Designing a nanobody against a mycobacterial AMP-binding enzyme

The target is an AMP-binding enzyme from Mycobacterium marinum, possibly a single domain of it: QYLGRADEQVKIRGYRIECGEVTAALTALDGVEQAIVIARDDTPGQPRLVAYYTTTSGTRLDTTDIRTSLSQVLPPYMVPAAFIEIDQLPL

The starting nanobody, numbered sequentially along its chain: QVQLQESGGGLVQAGDSLRLSCTTSGSISLILAVGWFRQAPGEEREFGASIWSDGSTNYADSVKGRFTISRDNAKNTVYLQMNSLKAEDTAVYYCAAESVNLRNLRSYDYYWGQGTQVTVSS

This is the structural model for those sequences.
């Protein structure tokens, strides 16, 4: 099962972040059908937030526009480092 | 599928600078981060530096202040500028890409280049 937890909390650069709050903001955007936000530790680094999202049929979203929109409603430390569009969230 | 090609290695003298390049191709839209690792003879592969898609960077303490990672998106190329090189920096330098695993979003796929030799003589 790959659905994110609504109550997942992570610590990024000293900030405690509710992944569900980021997910909710992302799914509220026009054209976003589903989303999950995951904190990822790369092997050499500090954890980063990565957003995975699906779009409604026939919609194309520019990741720059998504980032701009989220920046209007989230503090900077909650804005994901990467946005990856996928065909469907894994079960 | 992500392919990585390193270049820029060679033989230099202590105190010299050298810039390594890593060109990425293939499924580059799935790349989250690109980094440089190194492996000296008889040692485990060691993290050096990484750069994420948002431009943020990380450095190992052993290279902070001497090495700088940067990216040219138009060329799909990540650079490692290595200044004030020491004999201890002699190693094979590997470029690596952290990529989305579409079967398990909590897992990482890593792709590695073949490495480029850097030799620093005194």
């Amino acid at each position: 099962q790959y659905l994110g937890r609504a109550d997942e909390q992570v610590k990024i650069r000293g900030y405690r972040i509710e992944c569900g709050e980021v997910t909710a903001a992302l799914t509220a955007l026009d054209g976003v059908e589903q989303a999950i936000v995951i904190a990822r530790d790369d092997t050499p680094g500090q954890p980063r937030l990565v957003a995975y999202y699906t779009t409604t049929s026939g919609t194309r979203l520019d990741t720059t526009d998504i980032r701009t929109s989220l920046s209007q409603v989230l503090p900077p430390y909650m804005v994901p480092a990467a946005f990856i569009e996928i065909d469907q969230l894994p079960l | 599928q992500v392919q990585l090609q390193e270049s820029g290695g060679g033989l230099v003298q202590a105190g010299d600078s050298l810039r390594l390049s890593c060109t990425t191709s293939g499924s580059i839209s799935l790349i989250l981060a690109v980094g440089w690792f190194r492996q000296a003879p008889g040692e485990e592969r060691e993290f050096g530096a990484s750069i994420w898609s948002d431009g943020s960077t990380n450095y190992a303490d052993s290279v902070k202040g001497r090495f700088t990672i940067s990216r040219d998106n138009a060329k799909n190329t990540v650079y490692l500028q290595m200044n004030s090189l020491k004999a201890e920096d002699t190693a094979v330098y590997y470029c690596a890409a952290e990529s989305v695993n579409l079967r398990n979003l909590r897992s990482y796929d890593y792709y590695w280049g073949q490495g480029t030799q850097v030799t620093v003589s005194s």

All structures and binding outcomes here are predictions, with no affinity measurements behind them.

1. What does V100W do in CDR3, where the binder's valine rests against target Y52 and I84? The design scores below the starting nanobody, which remains the incumbent. No reliable binding position emerges, perhaps because tryptophan is too large for this spot.

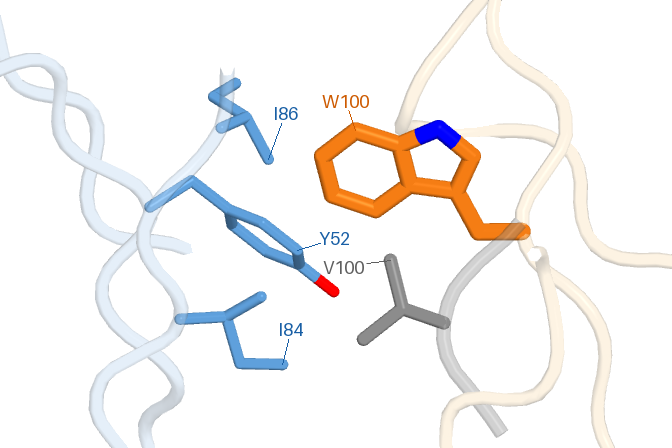
V100W near target Y52, I84 and I86, with the old side chain gray, the new one orange and target residues blue. These views use one predicted model apiece and draw its polar contacts as dashes; only those that persist from model to model count as bonds in the text.

2. How does L32F+V100P+R106Y fare? In CDR1, L32 touches target R40, V50 and I84; in CDR3, V100 meets target Y52 and I84, while R106 contacts target I38 and forms a salt bridge with E8. The design scores above the incumbent and replaces it. F32 and P100 lose I84 but keep their other partners. Y106 trades the salt bridge for contact with target L3 and G4, including a hydrogen bond to the G4 backbone. That broader contact or a proline-stiffened loop could help, but no substitution can be credited alone.

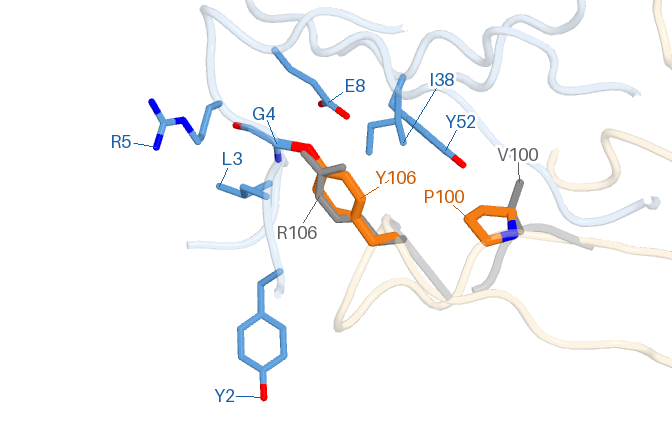
R106Y and V100P with target L3, G4, E8, I38 and Y52.

3. What about L105N, at a CDR3 leucine that lies against target Y52 and P90 and hydrogen-bonds to R40 through its backbone? By the score it is far inferior, and its placement is uncertain. Asparagine is similar in size but polar, so this patch probably needs a hydrophobic partner.

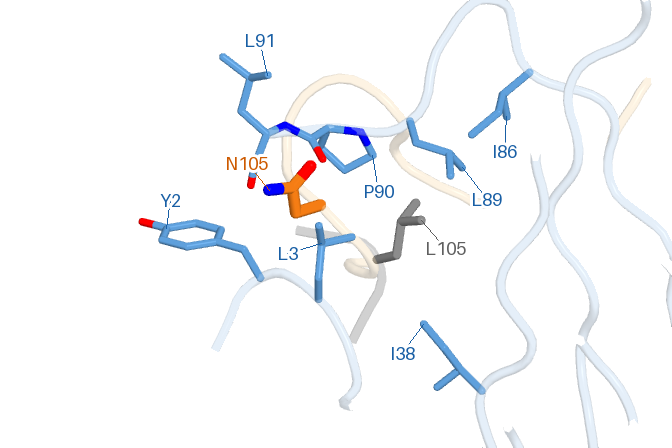
L105N laid onto the earlier pose, near target I38, I86, L89 and P90.

4. Where does F32I+S53L+Y106D land? F32 contacts target R40 and V50, S53 in CDR2 touches target A82, and Y106 spans target L3, G4 and I38. It lands far below the incumbent in score, without a dependable model of the complex. Losing two aromatic rings and enlarging the serine could each contribute.

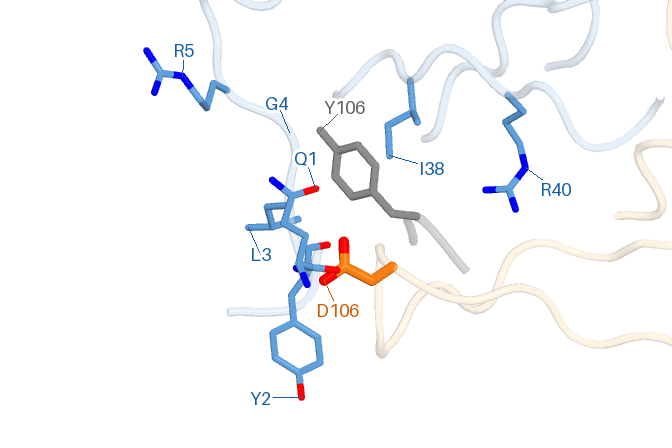
Y106D laid onto the earlier pose, near target L3, G4, I38 and R40.

5. What comes of F32T+R103I+S107A? F32 sits against target R40 and V50; in CDR3, R103 only grazes target P90, and the S107 backbone bonds to target R40. This design is inferior by the score. T32 touches target V50, A82 and I84 but loses R40, I103 stays peripheral, and A107 keeps the backbone bond and adds target Q1. The missing phenyl ring is one possible cause among the three changes.

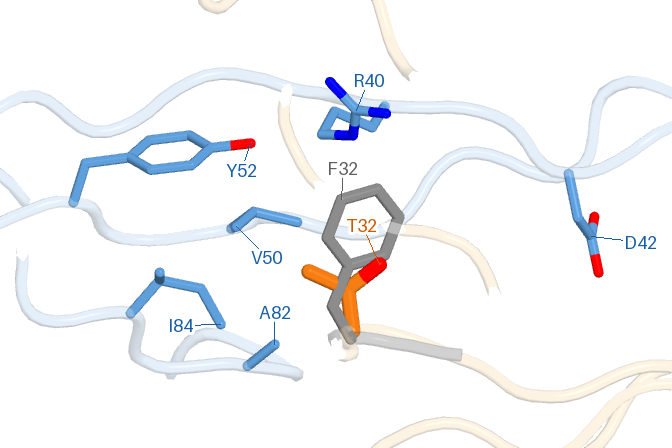
F32T with target R40, V50, A82 and I84.

6. How does P100L compare, given that the proline leans on target Y52? It scores far below the incumbent and yields no trustworthy pose. Together with the tryptophan result, this suggests that position 100 suits a compact residue, though proline may also hold the loop in shape.

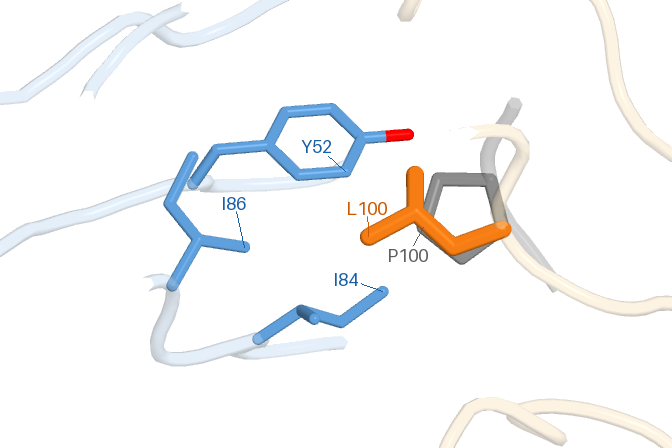
P100L beside target Y52, I84 and I86.

7. What happens with Y108V, at a CDR3 tyrosine touching target R40 and D42? The design is superior by the score and becomes the incumbent. V108 keeps only D42, and binder F32 and S107 lose their hold on R40. However, binder W52 now reaches R40, and Y106 reaches target I36. The smaller side chain may let its neighbours settle more favorably.

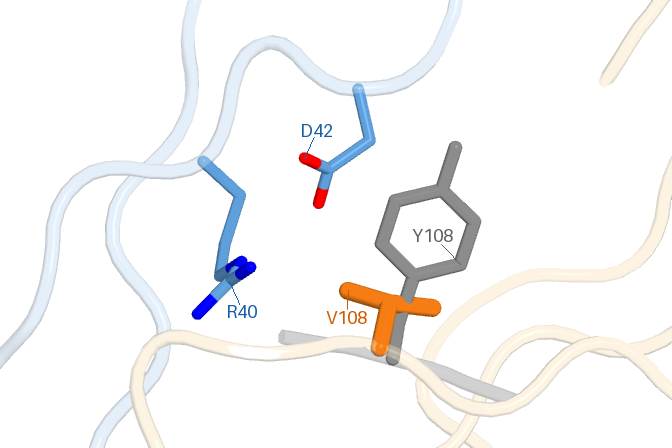
Y108V with target R40 and D42.

8. And V108P, replacing that valine against target D42? The score falls far below the incumbent's. P108 touches R40 instead, and although binder S50, W52 and N58 gain hydrogen bonds to D42, L105 loses its backbone bond to R40 and its contact with target I86. Proline's restricted backbone probably pulls CDR3 out of register.

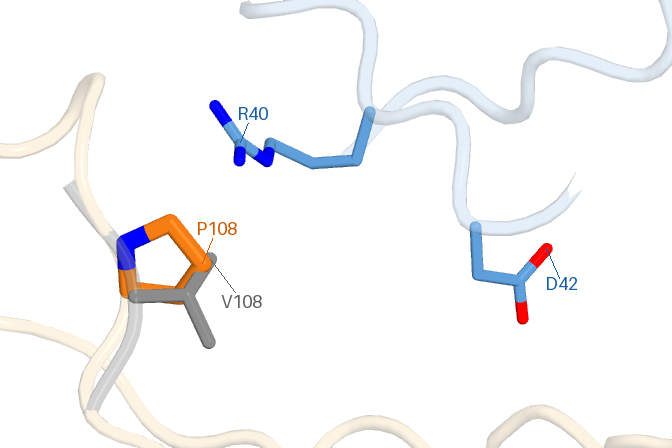
V108P with target R40 and D42.

9. What is the effect of W52V+S53R+Y106H? In CDR2, W52 covers target R40, R48 and V50, and S53 touches target A82; Y106 contacts target I36 and I38, with a backbone bond to R40. The combination is far inferior by the score, and the binder cannot be placed with confidence. Removing the broad tryptophan and adding positive charge near target arginines are both plausible causes.

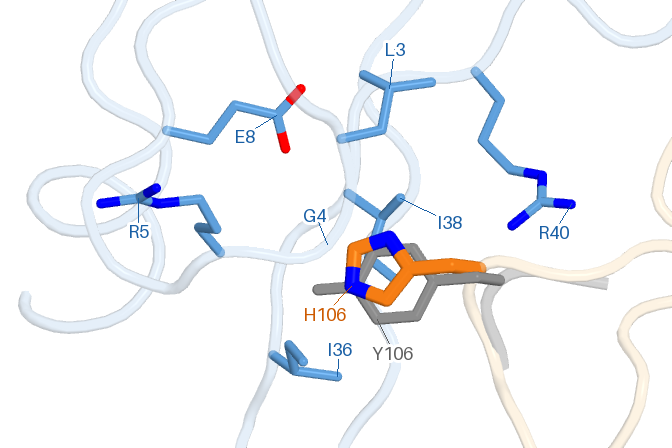
Y106H with target E8, I36, I38 and R40.

10. How does S53A+E98L+S107G turn out? S53 touches target A82; E98 in CDR3 hydrogen-bonds to target T43 but sits near the like-charged D42; S107 just brushes target R40. It scores below the incumbent and binds in a different modelled pose, with A53 at target L3 and G4, L98 at target L89, and G107 making no lasting contact. Any relief from charge repulsion apparently fails to preserve the earlier arrangement.

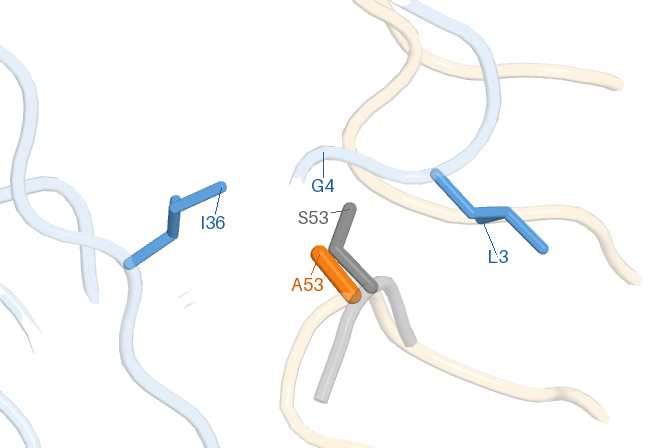
S53A near target L3, G4 and I36, with the old binder laid onto the new pose.

11. What does Y106R do, restoring arginine where tyrosine meets target I36 and I38 and bonds to R40 through its backbone? The score is about level, and the incumbent stays. R106 keeps only the backbone bond, which suggests that the ring's contacts are dispensable here.

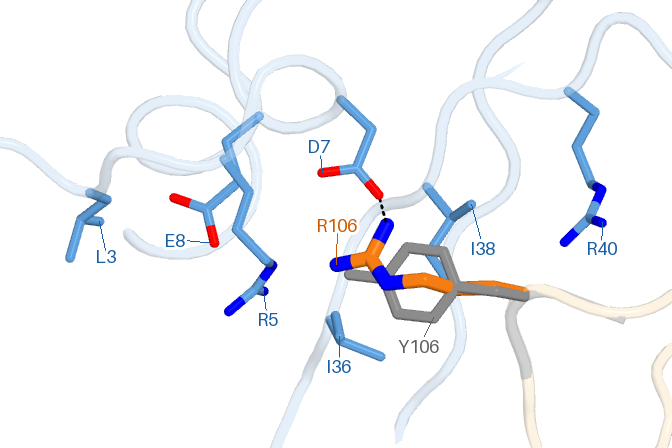
Y106R with target E8, I36, I38 and R40.

12. What about S29Y, at a CDR1 serine that hardly reaches target I84? The score is essentially unchanged, so the serine stays. Y29 only skims target I84 and E85, probably too far out on the rim to matter.

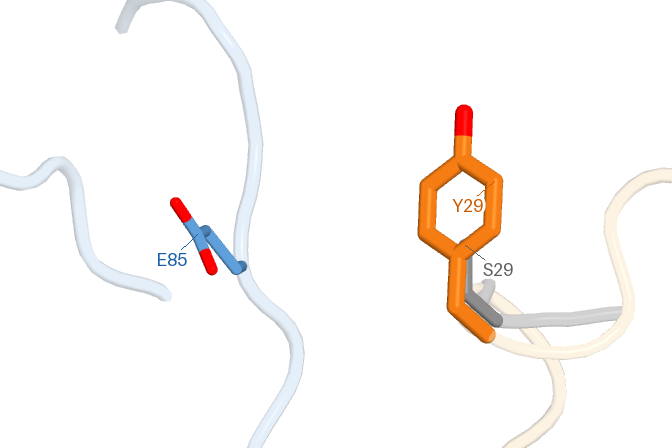
S29Y beside target E85.

13. How does L105I fare, where leucine contacts target Y52, I86 and P90 and makes a backbone bond to R40? It is inferior by the score. I105 keeps that bond, adds one to Y52, and exchanges I86 for target I36 and I38, while binder W52 loses R40. The contacts do not clearly explain the drop, though leucine's shape may fit better.

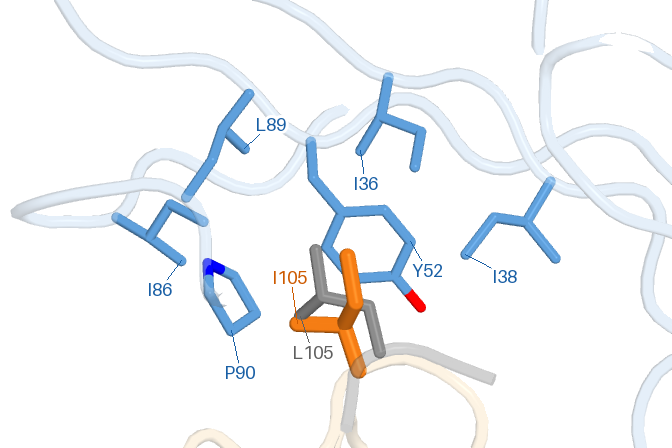
L105I with target I36, I38, Y52, I86 and P90.

14. What follows from S56K, at a CDR2 serine hydrogen-bonded to target R48? The design scores far below the incumbent. K56 lies along R48 without the hydrogen bond and brings its positive charge close to target R13, so repulsion is a likely cause.

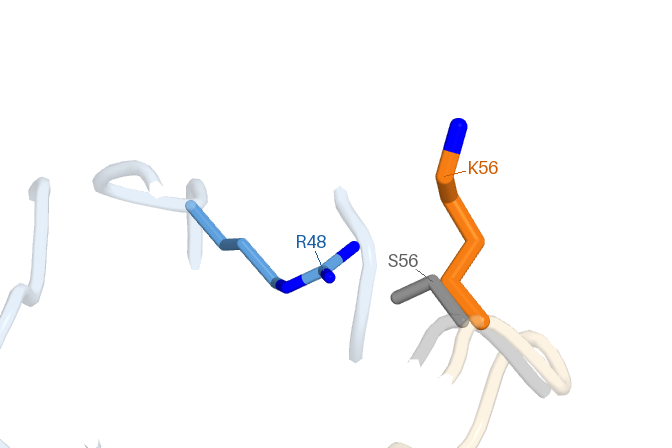
S56K beside target R48.

15. And N58D, at a CDR2 asparagine that also hydrogen-bonds to target R48? It scores above the incumbent and takes over. D58 forms a salt bridge with R48, touches target G45 and bonds to the backbone of target Q46. Elsewhere, binder Y110 gains a hydrogen bond to target T43 and F32 regains R40. Aspartate probably helps by complementing the arginine's charge with almost no change in size.

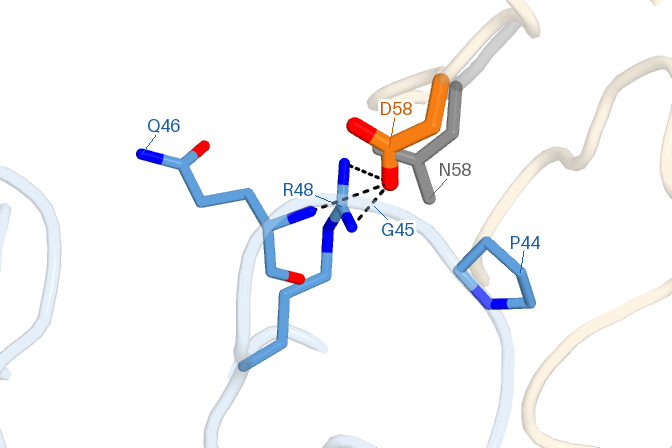
N58D with target P44, G45, Q46 and R48.

16. Where does S53V+S56D+Y106N rank? S53 touches target A82, S56 bonds to target R48, and Y106 now reaches target Y2, G4, R5, I36 and I38. By the score it is inferior. V53 keeps A82 and D56 forms salt bridges with target R13 and R48, but N106 retains only its backbone bond to R40. Binder D54 and T57 also lose backbone bonds to target A81 and R48. These losses may outweigh the charge pairing, though the substitutions cannot be judged separately.

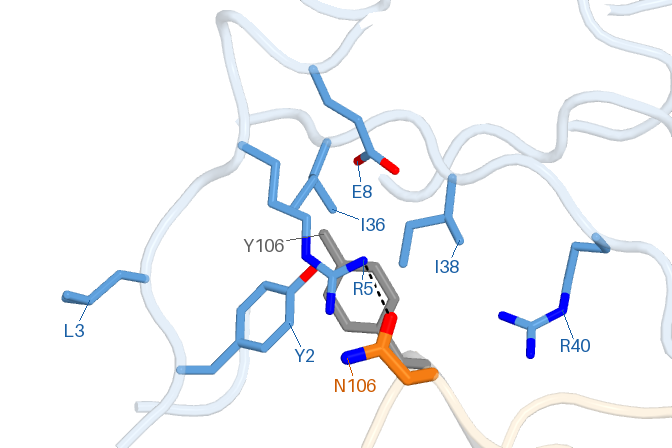
Y106N with target Y2, R5, I36, I38 and R40.

17. What does W52Q do, where the binder's tryptophan lies against target R40 and R48? It scores far below the incumbent, and no convincing pose is found. Aromatic rings pair well with arginine side chains, and glutamine probably cannot replace that broad, flat surface.

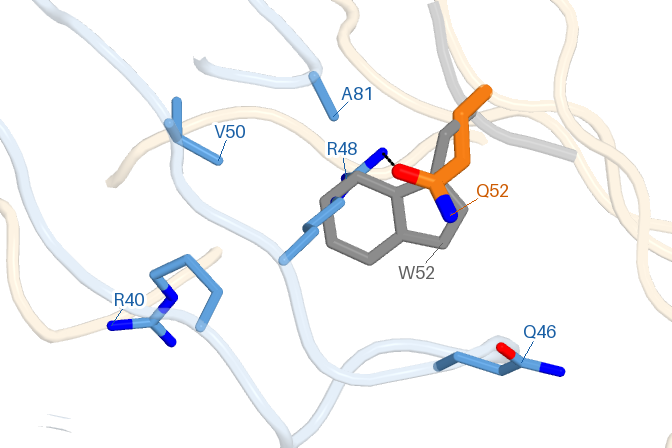
W52Q with target R40, R48 and V50.

18. How does F32D compare, at the ring touching target R40, V50 and I84? The design is inferior by the score. D32 makes a salt bridge with R40, hydrogen-bonds to target Y52 and keeps I84, but the pose shifts and framework residue F47 loses target T43 and P44. A charge pair seems a poor exchange for the ring's hydrophobic contact.

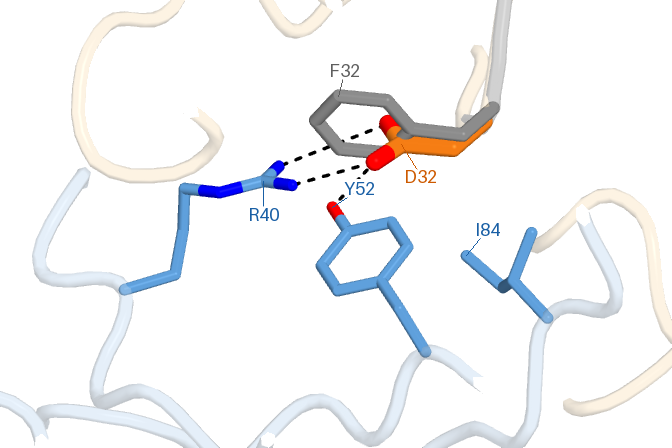
F32D near target R40, Y52 and I84, with the old binder laid onto the new pose.

The best design overall is design 15, which carries L32F+V100P+R106Y+Y108V+N58D and scores far above the start, with a confidently predicted interface: QVQLQESGGGLVQAGDSLRLSCTTSGSISLIFAVGWFRQAPGEEREFGASIWSDGSTDYADSVKGRFTISRDNAKNTVYLQMNSLKAEDTAVYYCAAESPNLRNLYSVDYYWGQGTQVTVSS

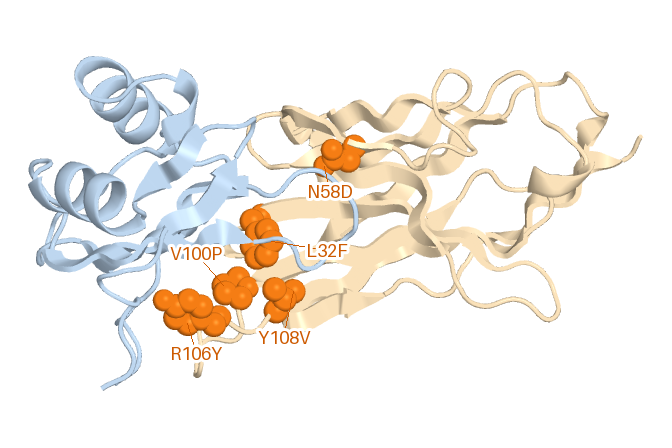
The final complex, with the target pale blue, the binder pale orange and side chains that differ from the start as orange spheres.

Against this target, the predictions favor a binder that meets its arginines and the hydrophobic surface beside them. In CDR2, that means aromatic W52 against target R40 and R48, acidic D58 paired with R48, and S56 hydrogen-bonding to it. In CDR1, hydrophobic F32 covers target R40, V50 and I84. CDR3 does best with compact P100 against target Y52, leucine at 105 against target Y52, I86 and P90, and valine at 108 beside target D42. The backbone at binder positions 105 and 106 bonds to target R40, with tyrosine and arginine scoring alike at 106.

The predictions disfavor tryptophan or leucine at binder position 100, asparagine or isoleucine at 105, proline at 108, lysine at 56, aspartate at 32 and loss of the ring at 52. An added salt bridge or hydrogen bond is not expected to strengthen binding if the surrounding fit suffers.